# Side-chain requirements of a minibinder against GreA

The target was the bacterial transcription elongation factor GreA.

Target sequence: MGKFITEEGLKKIKDELENRKVTIRQSIANAIKEAKEQGDLSENAEYSEAKRQQAENEARIAELEFMLKESTVVKYDKTSGGVQMGSKVMVKFSAQGGSASGGDGSEMEFQIVGSNEANPSEMKISNESPMGKAFMGHAKGDKVEVDTPVGKMKYEILDVK

Starting minibinder sequence: MNEFDRLQRKIEMLLRLAKRIKNKEIREEITFILQDLFHVLKMFRHRYNKAPGNRKIVKIVEDYLKKVDEILTEIEKEIRRIIKNQ

Predicted structure:
């Protein structure tokens, strides 16, 4: 059941885990202690909020630890000219295939990452999604056809970094 | 007024709702579809923003946004049906 993760993704998980285990956990423990010093815990909103934060933080810690255990780091191979895990791909819409009929030459960049790292807002696309799979292994200059829920879209790869 | 923002928020809501699906394979499939639709939405926003006065591009984008909305409506129905029956 392994999941692939980039080196950058691994570092981010480790950094968040350390912060949550060292800094945030202690901050919440202090908040609980201070709330207890205010008296009746059954009606103490500060205590209730601190306990909720504790549960959320511990759940996130467990999630991050699980991600570390299930993940296999894939190193970026600079000698490869093709799209791989971690690649930043610069594309433009091809003139063929409907969605490129605008002919505007729009250029966009996205990065291929593992499924746990995918973030559409940051243009990070899972290597396991239909879009990510369509680009894997291709090189600069290739024209790639992607099946999307709204139809087929054609791209030209302008650069792979 | 901003159809891109509305659809983006709908996709985000559906991603959260899909987490309640117990069947892993179905949950992953729906999640990938929603993530790809989010990417497509970002691409259409980019194209729209680069050519705001081009009537052909505006029409093309509007037609695709309507299709996205229809697909999201069907996906929402399916997610809620699955959750209700599990």
């Amino acid at each position: 059941m392994g999941k692939f993760i980039t080196e950058e993704g691994l570092k981010k998980i480790k950094d968040e885990l350390e912060n949550r285990k060292v800094t945030i956990r202690q901050s919440i423990a202090n908040a609980i202690k201070e709330a207890k010093e205010q008296g009746d815990l059954s009606e103490n909103a500060e205590y209730s909020e601190a306990k909720r934060q504790q549960a959320e933080n511990e759940a996130r810690i467990a999630e991050l630890e699980f991600m570390l255990k299930e993940s296999t780091v894939v190193k970026y191979d600079k000698t490869s000219g093709g799209v791989q895990m971690g690649s930043k791909v610069m594309v433009k819409f091809s003139a063929q295939g409907g969605s490129a009929s605008g002919g505007d030459g729009s250029e966009m960049e996205f990065q291929i990452v593992g499924s746990n790292e995918a973030n559409p807002s940051e243009m990070k696309i899972s290597n396991e999604s239909p879009m990510g799979k369509a680009f894997m292994g291709h090189a600069k200059g290739d024209k790639v056809e992607v099946d999307t829920p709204v139809g087929k879209m054609k791209y030209e790869i302008l650069d792979v970094k | 007024m901003n159809e891109f923002d509305r659809l983006q928020r709908k996709i985000e809501m559906l991603l959260r709702l899909a987490k309640r699906i117990k069947n892993k394979e179905i949950r992953e499939e729906i999640t990938f579809i929603l993530q790809d639709l989010f990417h497509v939405l970002k691409m259409f926003r980019h194209r729209y923003n680069k050519a705001p006065g081009n009537r052909k591009i505006v029409k093309i984008v509007e037609d695709y946004l309507k299709k996205v909305d229809e697909i999201l409506t069907e996906i929402e129905k399916e997610i809620r049906r699955i959750i209700k029956n599990q």

All structures and binding effects described here are computed estimates that only experiment could confirm.

## The middle of helix 2

The first candidate, carrying K42→Y in binder helix 2, was predicted to engage the target less strongly than the starting design, which served as the initial incumbent. A flexible, positively charged side chain had given way to a bulky aromatic one. Neither binder could be placed reliably on the target, so no contact could account for the difference.

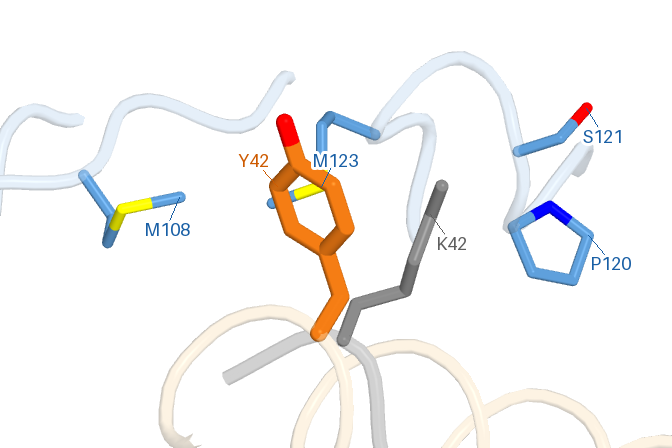
K42→Y, with the old binder side chain in gray, the new one in orange, and target residues M108, P120, S121 and M123 in blue. Here and below, any dashes link polar atoms that lie close in one sampled model; some don't hold up in repeat predictions, and the text doesn't count them.

Applied to the same helix, D36→A was predicted to be detrimental to binding. Alanine generally suits a helix, but it has none of the charge or hydrogen-bonding capacity of the aspartate side chain. The binding mode remained uncertain, leaving it unclear whether either loss was responsible.

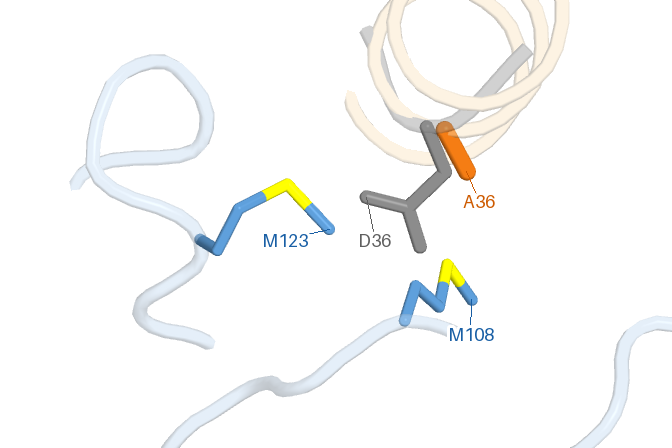
D36→A near target M108 and M123, with the old binder laid onto the new pose.

Predicted affinity after F38→Y was essentially unaltered, and the incumbent was retained. This substitution kept the aromatic ring and added only a hydroxyl group. Its conservative nature may explain the tolerance, although there was no dependable model of the complex to confirm this.

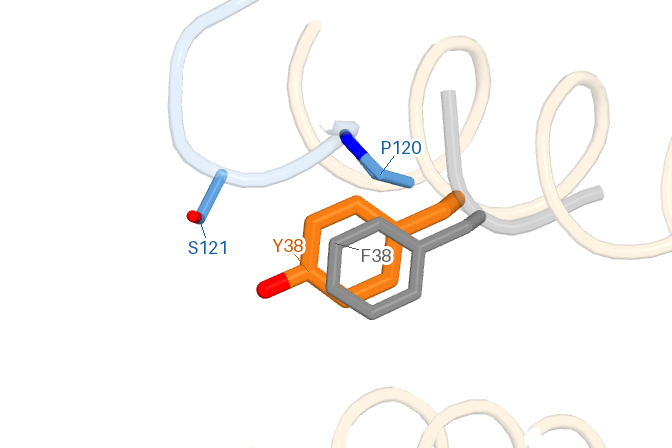
F38→Y beside target P120 and S121.

Computationally, the candidate carrying D36→I bound unfavorably compared with the incumbent. Its position on the target was again unresolved, but a larger, branched hydrophobic group appeared, like alanine, to be an inadequate replacement for the carboxylate.

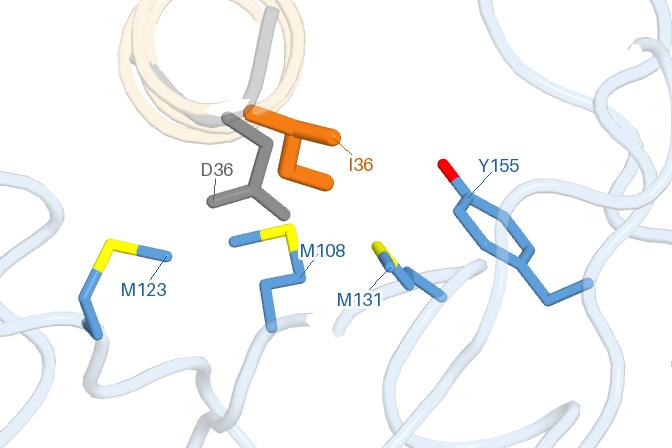
D36→I with target M108, M123, M131 and Y155, the old binder superimposed on the new pose.

The F38→H candidate was modelled as engaging the target less strongly than the incumbent did. No trustworthy contacts were available. Since tyrosine had been tolerated, the position may have preferred a large six-membered ring to the smaller, more polar imidazole.

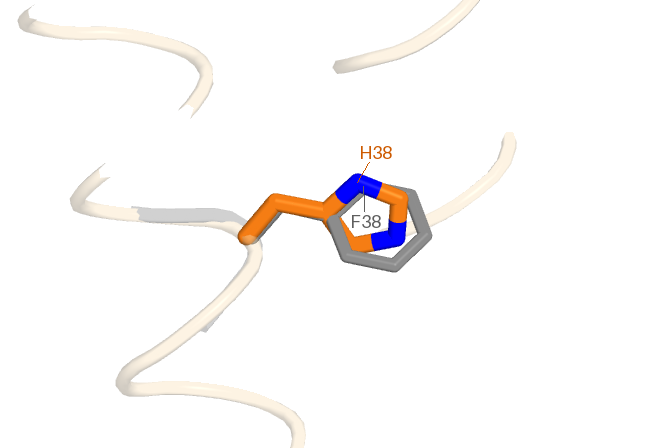
F38→H, with the old binder laid onto the new pose and no target residue close enough to be drawn.

The substitution D36→L was predicted to harm binding, and it too left the docking geometry undefined. Leucine forms helices more readily than isoleucine, so poor helix propensity was an unlikely common cause. With alanine, isoleucine and leucine all disfavored, the simpler inference was that something in the aspartate's polar chemistry mattered.

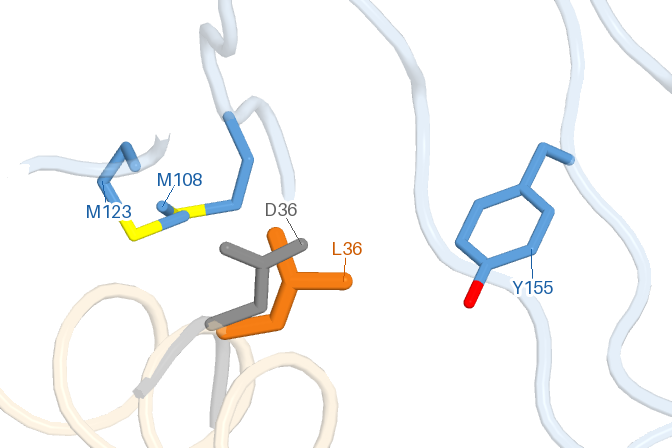
D36→L with target M108, M123 and Y155, the old binder overlaid on the new pose.

With M43→L, also in helix 2, computed affinity was about the same, and the starting design remained the incumbent. One hydrophobic side chain had replaced another of similar size, which may explain the indifference. Neither version docked convincingly, so the result said little about how leucine would fit a well-formed interface.

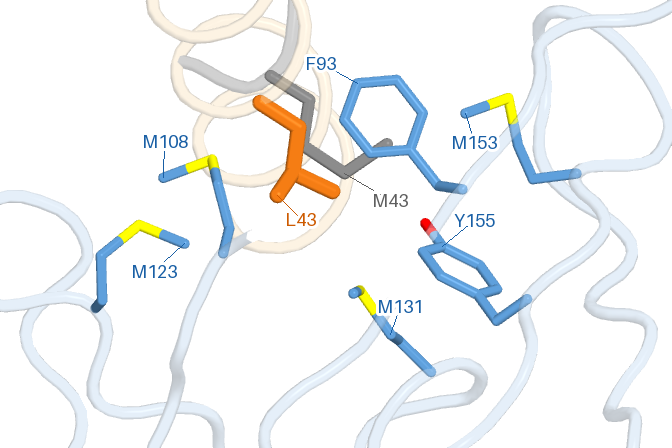
M43→L among target F93, M108, M123, M131, M153 and Y155.

In the calculations, the candidate carrying V40→L bound favorably compared with the incumbent and replaced it. The binder now adopted a well-defined position, with L40 on helix 2 resting against target M131 and T148. Leucine reaches further than valine and is better suited to a helix, and either property could have helped seat the binder against these side chains.

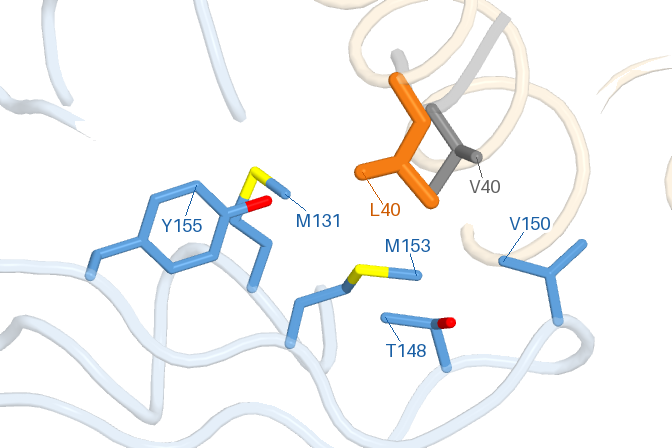
V40→L with target M131, T148, V150, M153 and Y155.

## Helix 3 and the target loops around V150 and P120

Built on the L40 incumbent, the V68→K candidate was predicted to engage the target far less strongly. V68, on binder helix 3, had only grazed V150 in a target loop, yet with lysine the complex could no longer be modelled reliably. So slight a contact hardly explained so large an effect. A long, charged side chain may have been unwelcome beside the nonpolar V150, or may have disturbed the packing of the binder's own helices.

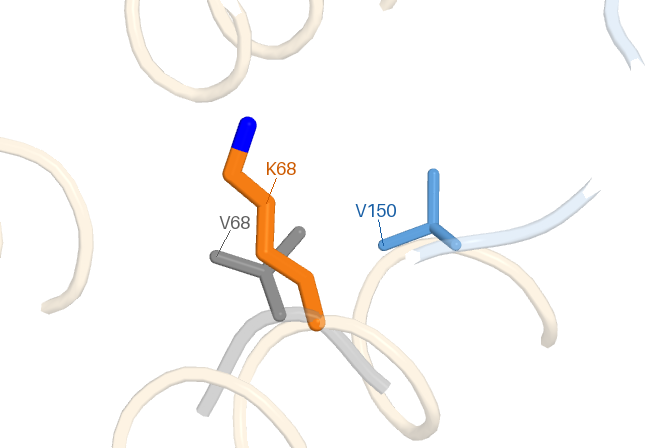
V68→K beside target V150.

Introduced into helix 2, Q35→V was predicted to be severely detrimental to binding. Q35 had lain against target P120, whereas the valine candidate had no settled binding mode. Glutamine can lay its methylene groups and flat amide along a proline ring, and the shorter, branched valine plausibly lacked the reach to do so.

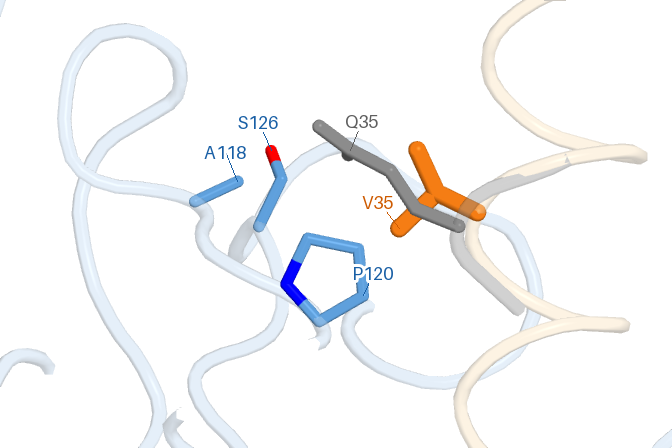
Q35→V with target A118, P120 and S126.

Predicted affinity was compromised by K42→S. In the incumbent, K42 donated a hydrogen bond to the backbone of target S121 and leaned on target M123; with serine, the placement of the binder became uncertain. Tyrosine had also been disfavored here, which suggested that the site needed lysine's combination of a long, flexible stem and a terminal amino group.

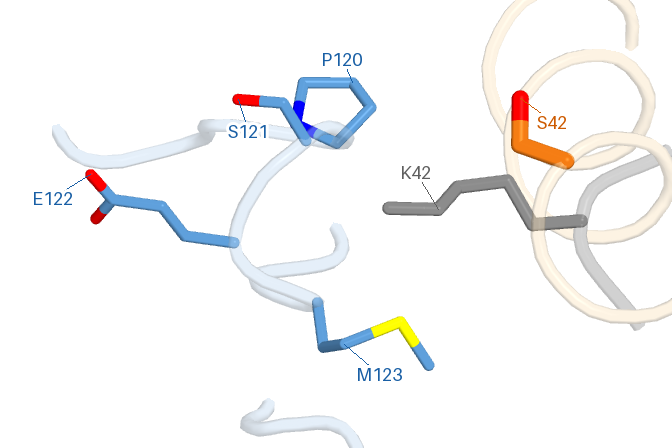
K42→S alongside target P120, S121, E122 and M123.

## The binder loop and the surface around target M131

Computationally, the candidate carrying A51→N bound more favorably than the incumbent, and N51 was carried forward together with L40. A51, in the loop between binder helices 2 and 3, had made no persistent contact with the target. Asparagine formed a hydrogen bond to the backbone of target D104. Loops often leave backbone groups free to pair with an amide, and this added attachment probably accounted for the gain.

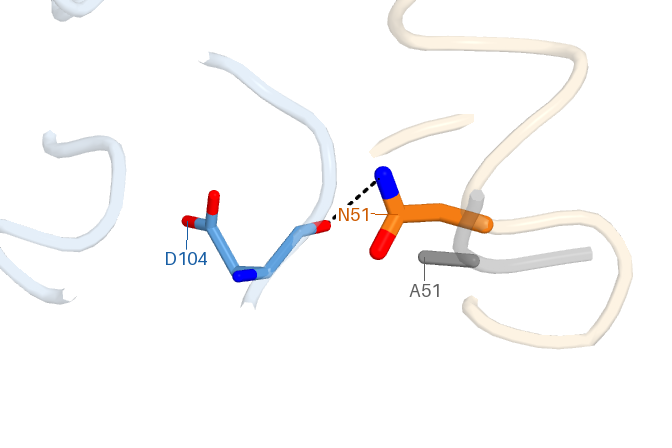
A51→N beside target D104.

The H39→V candidate was predicted to engage the target far more strongly, and it became the incumbent, now combining V39, L40 and N51. On helix 2, H39 had contacted target P120, M123 and I125 and formed a hydrogen bond to the backbone of target K124. Valine gave up that bond, kept the nonpolar contacts and added target M131. Its neighbors also adjusted: binder F38 met target S121, binder M43 reached target F110, and binder L40 exchanged target T148 for F93.

A compact hydrophobic side chain apparently suited this patch of proline, methionine and isoleucine better than a polar ring did, and may have let the whole helix settle more closely. A hydrogen bond can therefore be worth surrendering when the group that makes it fits its surroundings poorly.

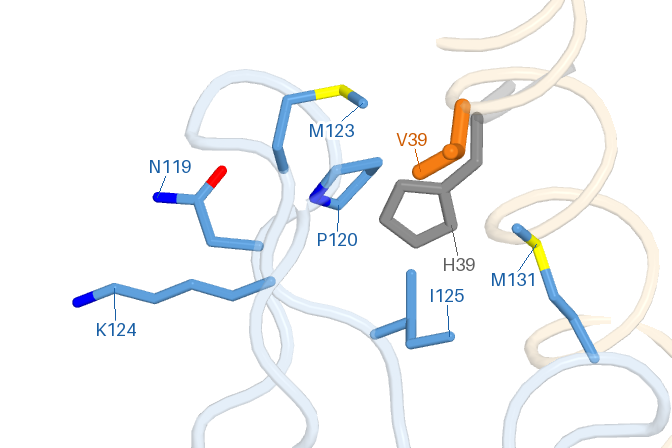
H39→V among target N119, P120, M123, K124, I125 and M131.

Applied to this incumbent, D36→N was predicted to be highly detrimental. D36 had formed hydrogen bonds to target S129 and to the backbone of target M131, while also resting against M131. Asparagine lost those bonds and merely brushed target M131, T148 and P149. Binder F32, L40 and M43 parted from target S115, F93 and F110, respectively, and new contacts of binder L40 with target T148 and binder I71 with target V150 did not compensate.

Because asparagine is almost the same size as aspartate, the loss pointed to the carboxylate itself. Target M131 lies near the start of a helix, where exposed backbone NH groups tend to favor a negatively charged acceptor. This interpretation also fitted the earlier results with alanine, isoleucine and leucine.

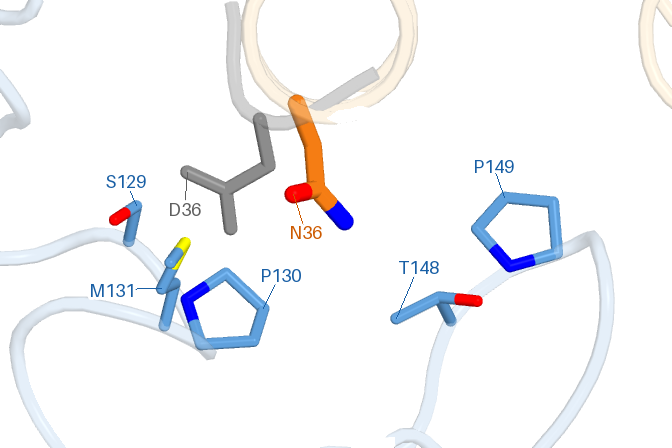
D36→N with target S129, P130, M131, T148 and P149.

## The edge facing target F93 to M108

Computed affinity was effectively unaltered by K56→N, and the substitution was not kept. Neither lysine nor asparagine at this helix 3 position held a lasting contact with the target, so exchanging one polar side chain for another presumably had little bearing on the interface.

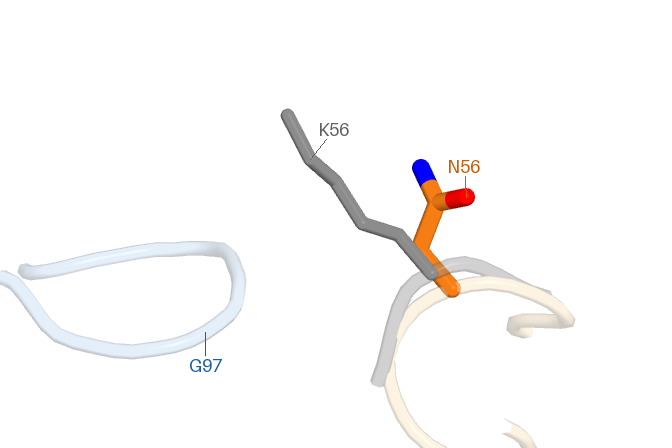
K56→N with target G97.

In the model, the candidate carrying R47→E on helix 2 bound comparably to the incumbent, which stayed in place. R47 had formed a salt bridge with target D104 and lain against target F93 and S106. Glutamate instead contacted target S94 and A95, hydrogen bonding to the former and to the backbone of the latter. Binder F44 and I60 also gained contact with A95, and binder I57 with target Q96. Meanwhile, binder H46 lost its contact with target S106 and its bond to the target E107 backbone, and binder N51 lost its bond to D104. The charge reversal thus seemed to trade one set of loop contacts for another of similar value.

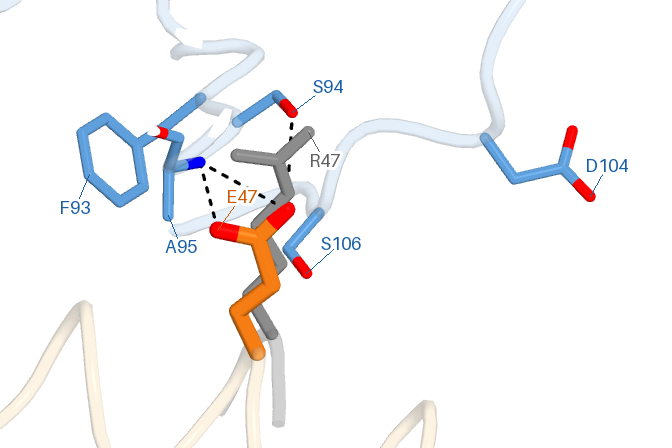
R47→E with target F93, S94, A95, D104 and S106.

The H46→I candidate was predicted to engage the target about as strongly as the incumbent did, and was not adopted. H46, on helix 2, had hydrogen bonded to the backbone of target G105 and E107 and touched target S106 and M108. Isoleucine kept only the M108 contact, and binder R47 also lost touch with S106. The contacts alone did not explain the neutral outcome, although hydrogen bonds to an exposed loop may offer little advantage over those to water.

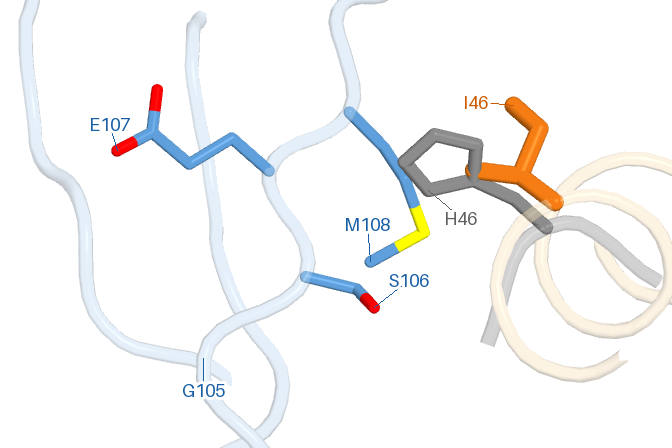
H46→I alongside target G105, S106, E107 and M108.

## The interface as a whole

The best design overall carried H39→V, V40→L and A51→N. It was predicted to bind far better than the starting design, and its interface was modelled with confidence.

Final minibinder sequence: MNEFDRLQRKIEMLLRLAKRIKNKEIREEITFILQDLFVLLKMFRHRYNKNPGNRKIVKIVEDYLKKVDEILTEIEKEIRRIIKNQ

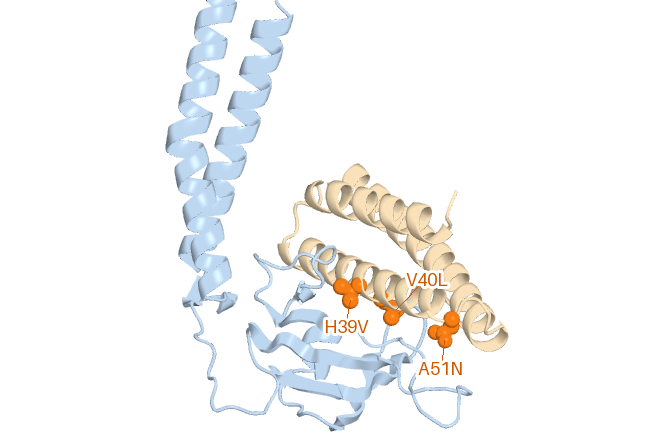
The whole final complex, with the target in pale blue, the binder in pale orange, and the side chains that differ from the start as orange spheres.

The predictions favored a binder whose helix 2 presented a hydrophobic face to GreA. Position 39 was best served by a compact nonpolar side chain against target P120, M123, I125 and M131, and position 40 by leucine, which in the final model met target F93 and M153. Binder M43 and F44 extended this face, and F32 lay against target S115, S126, E128 and S129, although positions 32 and 44 were never varied. Position 38, beside target P120 and S121, preferred phenylalanine or tyrosine to histidine, on evidence from the starting design alone.

Around that face, the predictions favored specific polar residues in the binder: aspartate at 36 for target S129 and the M131 backbone, glutamine at 35 against target P120, lysine at 42 for target S121 and M123, and asparagine at 51 for the backbone of target D104. Helix 3 contributed contacts around target V150, where binder position 68 favored valine over lysine. Binder positions 46, 47 and 56 each tolerated the one replacement tried. In these models, the changes to avoid were removing the carboxylate at 36, shortening the side chain at 35, replacing the lysine at 42, leaving a polar ring at 39 and placing a positive charge at 68.